User: Here is the target, the plant large ribosomal subunit protein uL14c: MIQPQTHLNVADNSGARELMCIQIIGASNRRYAHIGDIIVAVIKEAVPNMPLERSEVVRAVIVRTRKELKRDNGMIIRYDDNAAVVIDQEGNPKGTRIFGAIPRELRQFNFTKIVSLAPEVL

And here is the starting nanobody: EVQLVESGGGVVQPGGSLRLSCAASGFDSRYFTQAWYRQAAGIERELIASISNKGKIKYVDSVKGRFTISRDNSENTMYLQMNSLRAEDTGLYYCARAVYSPRRPDYWGQGTLVTVSS

The two are predicted to dock like this:
């Protein structure tokens, strides 16, 4: 489950490697974030010599969770990690590549650019 | 729940001083940019001062040297010290929070009224 203090892998080439969730964006301020939710997070690890640095605060969208996702057809999907993609204020990815598989539901959440950059959409 | 609550507004004579407070709850202000806006009657809200999560402070030219923004992280509270007040400073003062730019806040307070008149 993803909540404040949860650490996430970064599934893009933005320069951030690891995030820590500090807030879930939403009218309800929900206790847990799900795939497609936007979080505010702090960068805990970053690639050297890139614009994004450790301790910077970013917005990110959840693209993988360890928690099972049940689809309407009865399919159950579970990922090996909790992962997010760093986004700008408009919701566009800051990186140019997505690493690993992401769920097709992100297209329905209006993250079509992110889906188009992914090598595998489940 | 994220909340921003302004206080400290009132009526003051020209040349006077006021100190506004913005108490934050539901988030740790150390991670966010915070800002003061003001709105005079018939005019859209105007960004007047901001303080970034790293402590970078910016002011609009009309308040530079008269207003001082500050933040007390232990109290989760932002302040605006307003000195040498003028009639054109009259308006409703809002605090706001942002992740990236203070010009695109994601949360607002209710506002506190400042009236500068004799």
């Amino acid at each position: 489950m993803i909540q404040p203090q949860t650490h996430l892998n970064v599934a893009d080439n933005s320069g951030a490697r690891e995030l820590m969730c500090i807030q879930i964006i939403g009218a309800s301020n929900r206790r847990y974030a799900h795939i497609g939710d936007i979080i505010v997070a702090v960068i805990k690890e970053a690639v050297p010599n890139m614009p994004l640095e450790r301790s910077e605060v970013v917005r990110a969208v959840i693209v993988r969770t360890r928690k099972e996702l049940k689809r309407d057809n009865g399919m159950i999907i579970r990922y090996d990690d909790n992962a997010a993609v760093v986004i700008d204020q408009e919701g566009n990815p800051k990186g140019t590549r997505i690493f690993g598989a992401i769920p097709r539901e992100l297209r329905q959440f209006n993250f079509t650019k992110i889906v188009s950059l992914a090598p595998e959409v489940l | 729940e994220v909340q921003l609550v302004e206080s400290g507004g009132g009526v003051v004579q020209p040349g006077g001083s006021l100190r506004l407070s913005c108490a934050a709850s539901g988030f740790d202000s150390r991670y966010f940019t915070q800002a003061w806006y003001r709105q005079a009657a018939g005019i859209e809200r105007e960004l007047i001062a901001s303080i970034s999560n790293k402590g970078k402070i910016k002011y609009v030219d009309s308040v530079k040297g008269r207003f001082t923004i500050s933040r007390d992280n232990s109290e989760n509270t932002m302040y605006l010290q307003m000195n040498s007040l003028r009639a054109e400073d009259t308006g409703l003062y809002y605090c706001a929070r942002a992740v990236y730019s203070p010009r695109r806040p994601d949360y607002w307070g209710q506002g506190t009224l400042v009236t500068v008149s004799s």

Where do they meet?

Expert: On the target's strands around I22, V40 and V57, and the loop containing Q89 and E90. The structures are computed, and every gain or loss in binding is likewise a prediction rather than a measurement. Numbering is sequential along each chain, without an antibody scheme. Each candidate swaps binder residues in the template, the best design so far, and is compared with it.

User: Binder Y100 in CDR3 lies against target V58, R59, D88, Q89 and K94, and hydrogen-bonds to the backbone of R59 and I87. What does Y100→Q do?

Expert: Predicted binding is weaker, and no reliable pose emerges. Glutamine can form hydrogen bonds, but probably cannot replace the ring's broad packing surface.

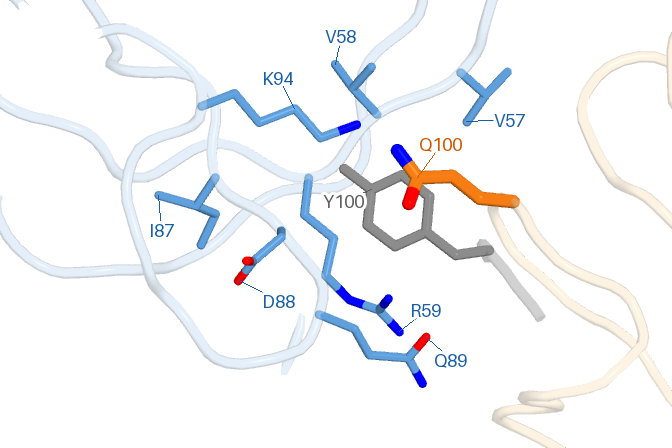
Y100→Q among target V57–R59, I87–Q89 and K94, with the old side chain gray, the new one orange and target residues blue. Only one of the repeated predictions is pictured each time, with dashes for its possible hydrogen bonds; the description keeps to bonds found in a majority of the models.

User: Binder R97 hydrogen-bonds to target Q23, while binder R104 rests on target Q89 and forms a salt bridge with E90. What about R97→A with R104→G?

Expert: This CDR3 pair is predicted to weaken binding greatly, leaving the placement uncertain. Lost polar contacts or a loop loosened by glycine could be responsible, but the effects cannot be separated.

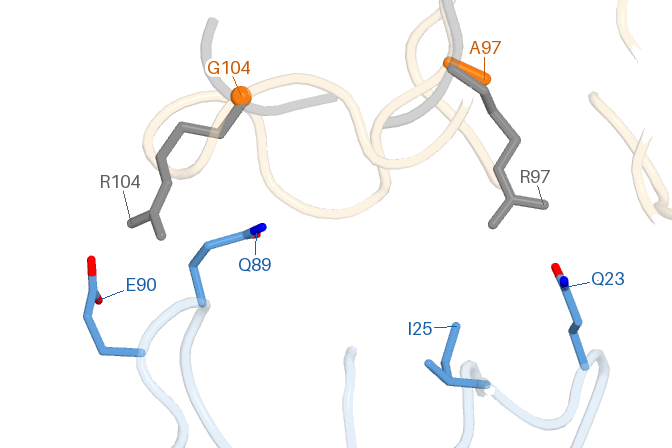
R97→A and R104→G overlaid on the template's pose, near target Q23, I25, Q89 and E90.

User: And G26→S, at a CDR1 glycine with no steady target contact?

Expert: Predicted binding is about the same. Serine finds no lasting partner either, and the template stays.

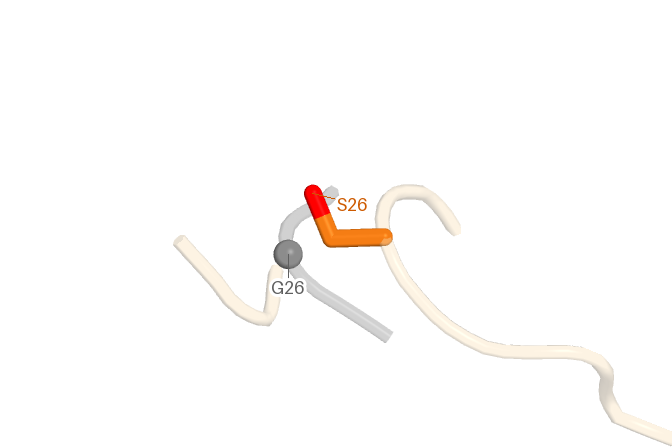
G26→S, with no target residue close enough to show.

User: Next come N53→P in CDR2 and D106→W in CDR3. The asparagine grazes target V57, and the aspartate has no consistent contact.

Expert: Predicted binding is much weaker, with no dependable pose. Proline may strain its loop, or tryptophan may be too bulky; neither is tested alone.

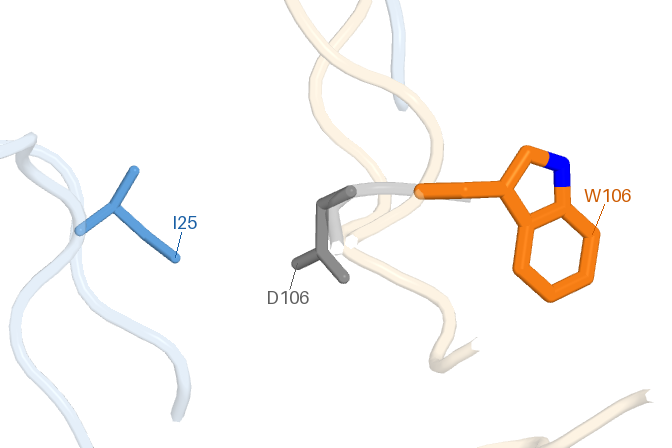
D106→W overlaid on the template's pose, beside target I25.

User: Binder K54 in CDR2 forms a salt bridge with target E56. How does K54→N fare?

Expert: It is predicted to weaken binding sharply, and the binder cannot be placed with confidence. Short, neutral asparagine cannot form that bridge, which suggests the charge pair matters.

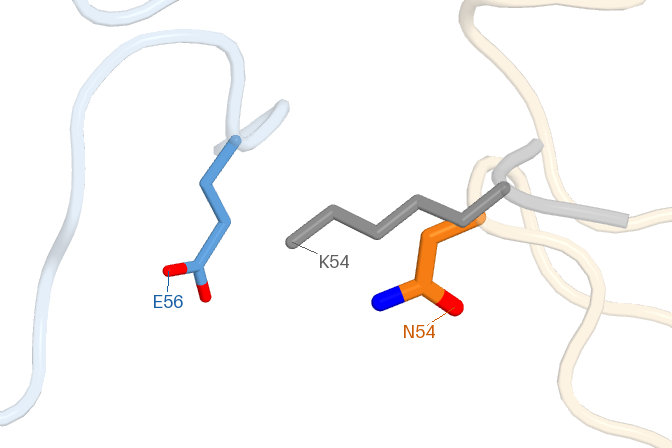
K54→N beside target E56.

User: What about R97→Y, replacing the arginine that hydrogen-bonds to target Q23?

Expert: Predicted binding is stronger, and this candidate becomes the template. Tyrosine itself makes no steady target contact. Binder F27 now meets target Q23 and binder E1 meets target S28, while binder F32 leaves target I22. The benefit may be indirect, through a change in how the loops settle.

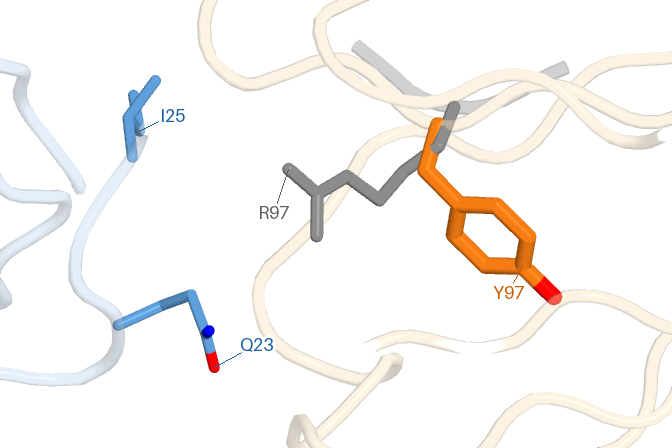
R97→Y near target Q23 and I25.

User: Binder V99 in CDR3 nestles against target V40, V57, V58 and R59. What follows from V99→D?

Expert: Far weaker predicted binding, with no clear pose. Despite the nearby arginine, this patch is mostly nonpolar, so burying a carboxylate there is probably costly.

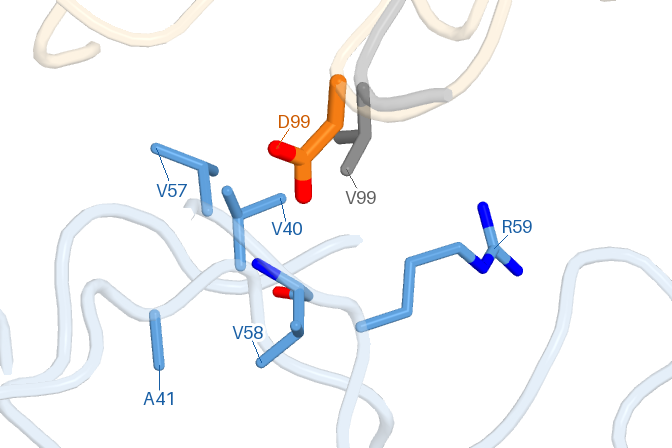
V99→D overlaid on the template's pose, among target V40, A41 and V57–R59.

User: In this template, binder G26 brushes target Q23. What does G26→S do here?

Expert: It leaves predicted binding essentially unchanged and is not kept. Serine brushes the same residue, and binder E1 loses its contact with target S28 at no apparent cost.

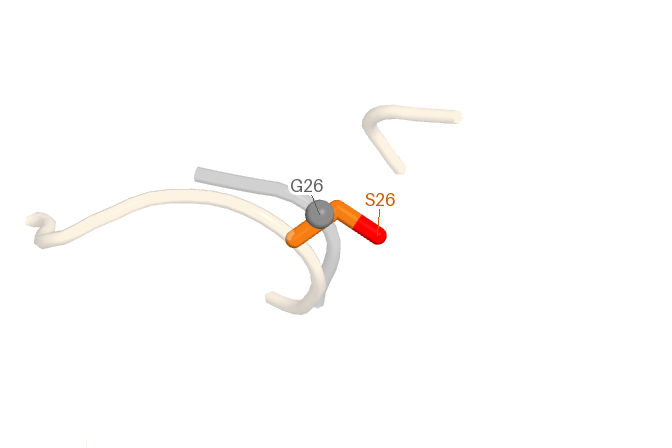
G26→S in the Y97 template, with no target residue drawn.

User: And Y100→N, at the tyrosine that spans target V58, R59, I87–Q89 and K94?

Expert: The swap is predicted to weaken binding greatly, and the pose becomes uncertain. Asparagine is likely too short to reach across from strand to loop, and it has no ring to fill the space.

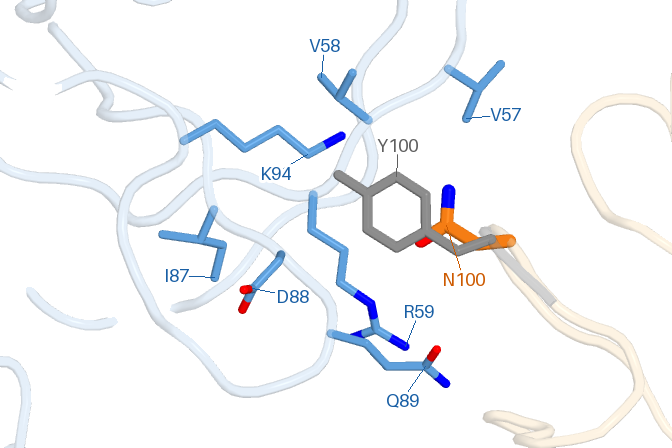
Y100→N among target V57–R59, I87–Q89 and K94.

User: Consider R104→D with Y107→R. The old arginine has packing and a backbone hydrogen bond with target Q89, plus the E90 salt bridge. The old CDR3 tyrosine skims target Q23, I24 and I25.

Expert: Predicted binding is weaker. Binder D104 still lies against target Q89 and adds a hydrogen bond to it, but the salt bridge is gone. Binder R107 skims only target Q23, and binder E1 leaves target S28. Repulsion between the aspartate and target E90 is plausible, though either swap could contribute.

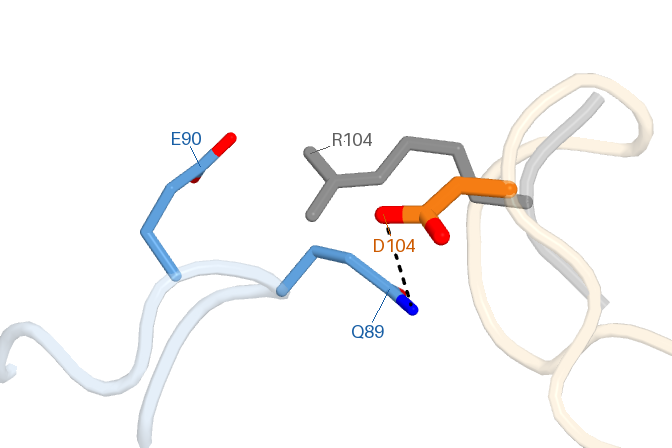
R104→D beside target Q89 and E90.

User: Neither binder T33 in CDR1 nor S101 in CDR3 has a steady target contact. What about T33→I with S101→D?

Expert: Together they are predicted to strengthen binding, and both enter the template. Binder I33 still has no steady contact, and D101 only grazes target Q89, so the contacts do not explain the gain.

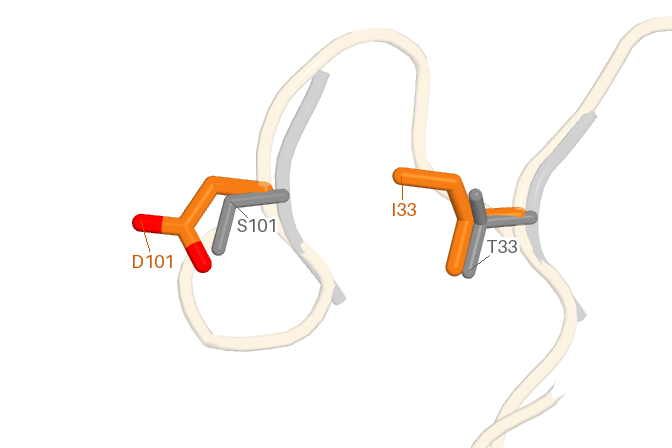
T33→I and S101→D, with no target residue close enough to show.

User: Binder Y100 still has its packing and its hydrogen bonds to the target backbone at R59 and I87. What does Y100→F do?

Expert: Predicted binding is much weaker, with no trustworthy pose. Phenylalanine lacks only the hydroxyl, so that group probably supplies an important hydrogen bond. Taken with glutamine and asparagine, this suggests the site needs both the ring and a polar tip at tyrosine's reach.

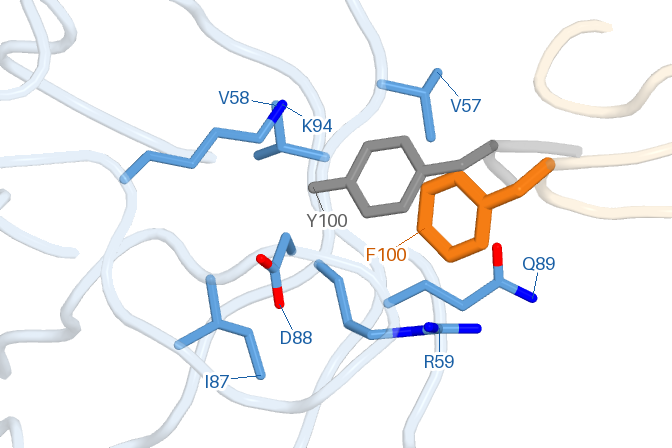
Y100→F among target V57–R59, I87–Q89 and K94.

User: And G26→S on the current template, where the glycine still lightly touches target Q23?

Expert: Predicted binding holds level, so glycine stays. Serine keeps the light touch, and binder V2 comes to rest on target Q23. The position seems too peripheral for so small a change to matter.

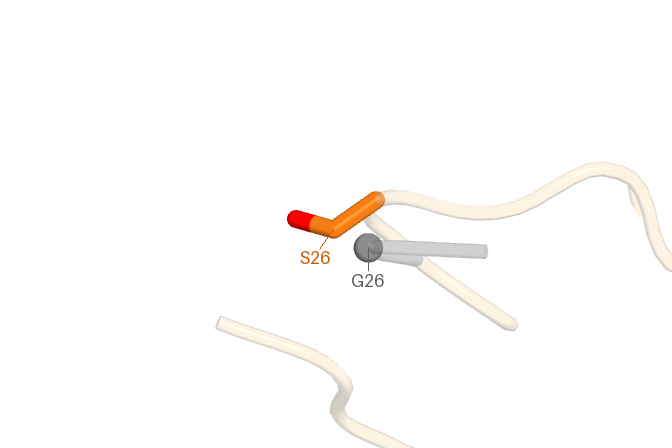
G26→S in the template carrying I33 and D101, with no target residue drawn.

User: Binder Y31 in CDR1 covers target I22, V42 and V57. How does Y31→L compare?

Expert: It is predicted to weaken binding. Leucine retains only target V57, and binder V2 replaces F27 against target Q23. Although leucine is hydrophobic, it probably covers this patch less fully than a flat ring does.

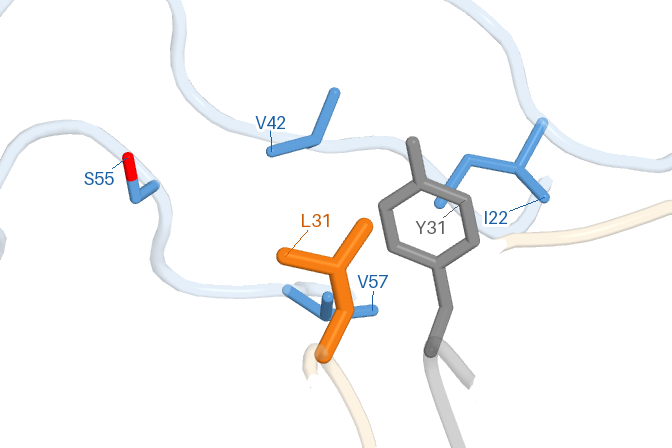
Y31→L near target I22, V42, S55 and V57.

User: What about G26→Q with V99→E? The glycine grazes target Q23, and the valine sits on target V40 and V57–R59.

Expert: Predicted binding is far weaker, and the placement is unresolved. The earlier aspartate points to a charge on the nonpolar patch as the likely cause, though the glutamine may also contribute.

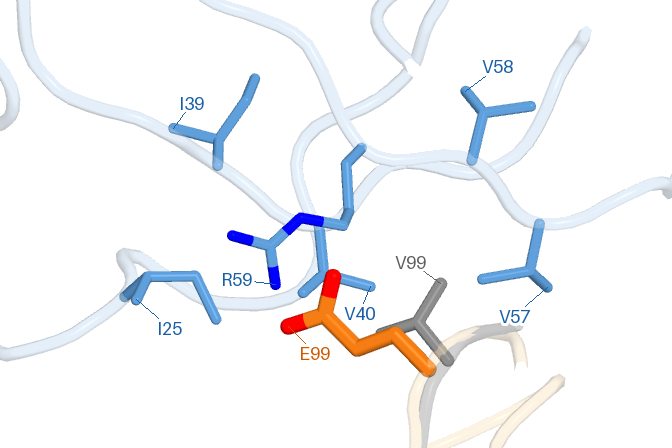
V99→E overlaid on the template's pose, among target I25, I39, V40 and V57–R59.

User: Binder F27 and Y107 now both lean on target Q23. What happens with F27→N and Y107→I?

Expert: There is little change in predicted binding, and neither is kept. Isoleucine holds the contact, while asparagine loses it. Binder V2 gains a backbone hydrogen bond with target Q23, and binder D28 and F32 replace Y31 against target I22. These shifts may offset one another.

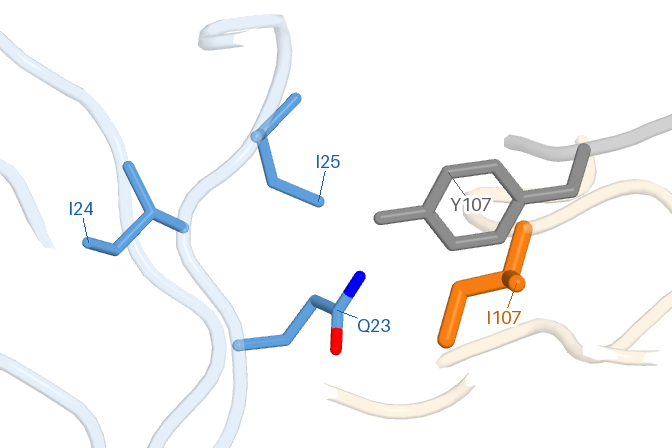
Y107→I beside target Q23, I24 and I25.

User: In this template, binder D106 forms a salt bridge with target R59. What does D106→L do?

Expert: Predicted binding is much stronger, making this the new template. Leucine settles against target I25, and binder Y100 gains packing with target I87. Covering the nonpolar isoleucine apparently outweighs the salt bridge, perhaps because charged groups pay to shed water when they pair.

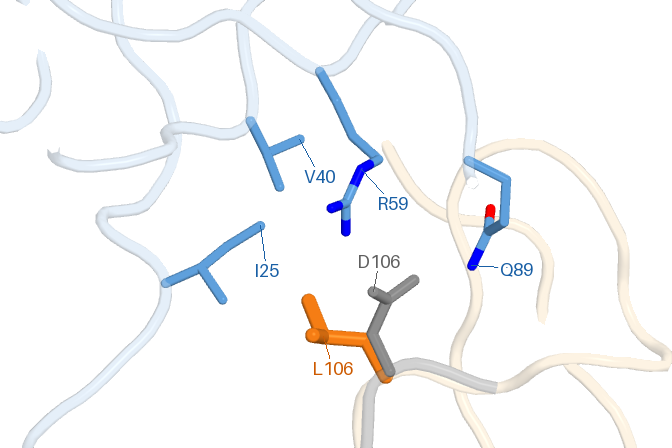
D106→L near target I25, V40, R59 and Q89.

User: And R104→L, where the arginine rests on target Q89 and pairs with E90?

Expert: Predicted binding is about the same, and arginine stays. Leucine keeps the packing on target Q89 without the salt bridge, suggesting that the bridge is dispensable when a nonpolar side chain takes over.

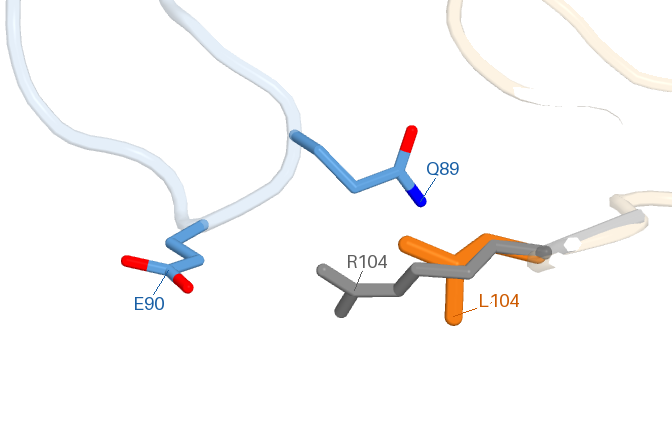
R104→L beside target Q89 and E90.

User: What about R104→Q with L106→W? The arginine contacts target Q89 and E90, and the leucine lies on target I25.

Expert: The pair is predicted to weaken binding severely, with no reliable pose. Since binder position 104 tolerates leucine, crowding by tryptophan is a reasonable suspect. Both candidates containing W106 fare badly, but each carries another swap, so the cause remains open.

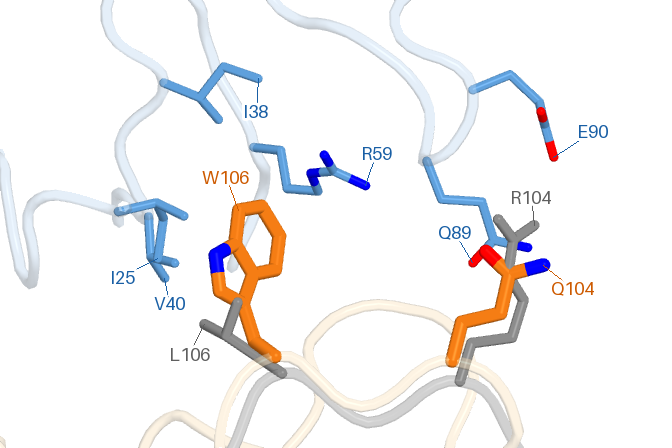
R104→Q and L106→W overlaid on the template's pose, near target I25, I38, V40, R59, Q89 and E90.

User: Which design comes out best overall?

Expert: The one carrying T33→I, R97→Y, S101→D and D106→L. Its predicted binding is much stronger than the starting nanobody's, and its interface is modelled with confidence.

Its sequence is: EVQLVESGGGVVQPGGSLRLSCAASGFDSRYFIQAWYRQAAGIERELIASISNKGKIKYVDSVKGRFTISRDNSENTMYLQMNSLRAEDTGLYYCAYAVYDPRRPLYWGQGTLVTVSS

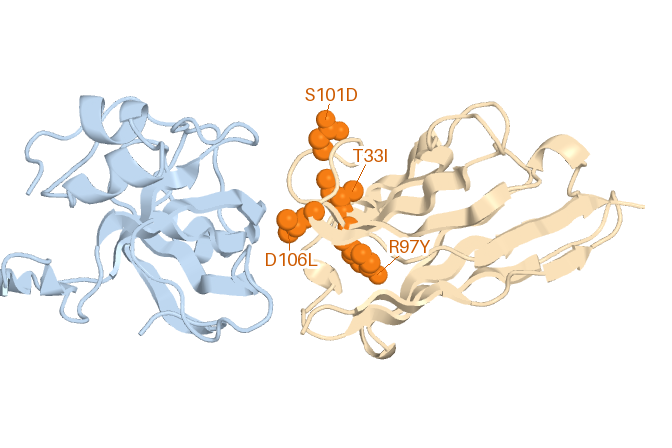
The final complex, with the target pale blue, the binder pale orange and the side chains that differ from the start as orange spheres.

User: So what does this target want from a binder?

Expert: The predictions favor nonpolar cover for its strands and their edge: a compact valine at binder position 99 against target V40 and V57–R59, an aromatic ring at 31 over target I22, V42 and V57, and leucine at 106 on target I25. At binder position 100 they favor tyrosine, which combines broad packing with hydrogen bonds to the target backbone.

They also prefer the binder's lysine to asparagine at 54, although its salt bridge with target E56 is not among the final contacts, and tyrosine to arginine at 97. Binder I33 and D101 are supported only as a pair. Position 104 accepts arginine or leucine against target Q89, and 26 accepts glycine or serine.

The predictions argue against acidic residues at binder position 99, trading the ring at 31 for leucine, and removing either the ring or the hydroxyl at 100. More tentatively, because the evidence comes from paired swaps, they disfavor glycine or aspartate at 104 and tryptophan at 106.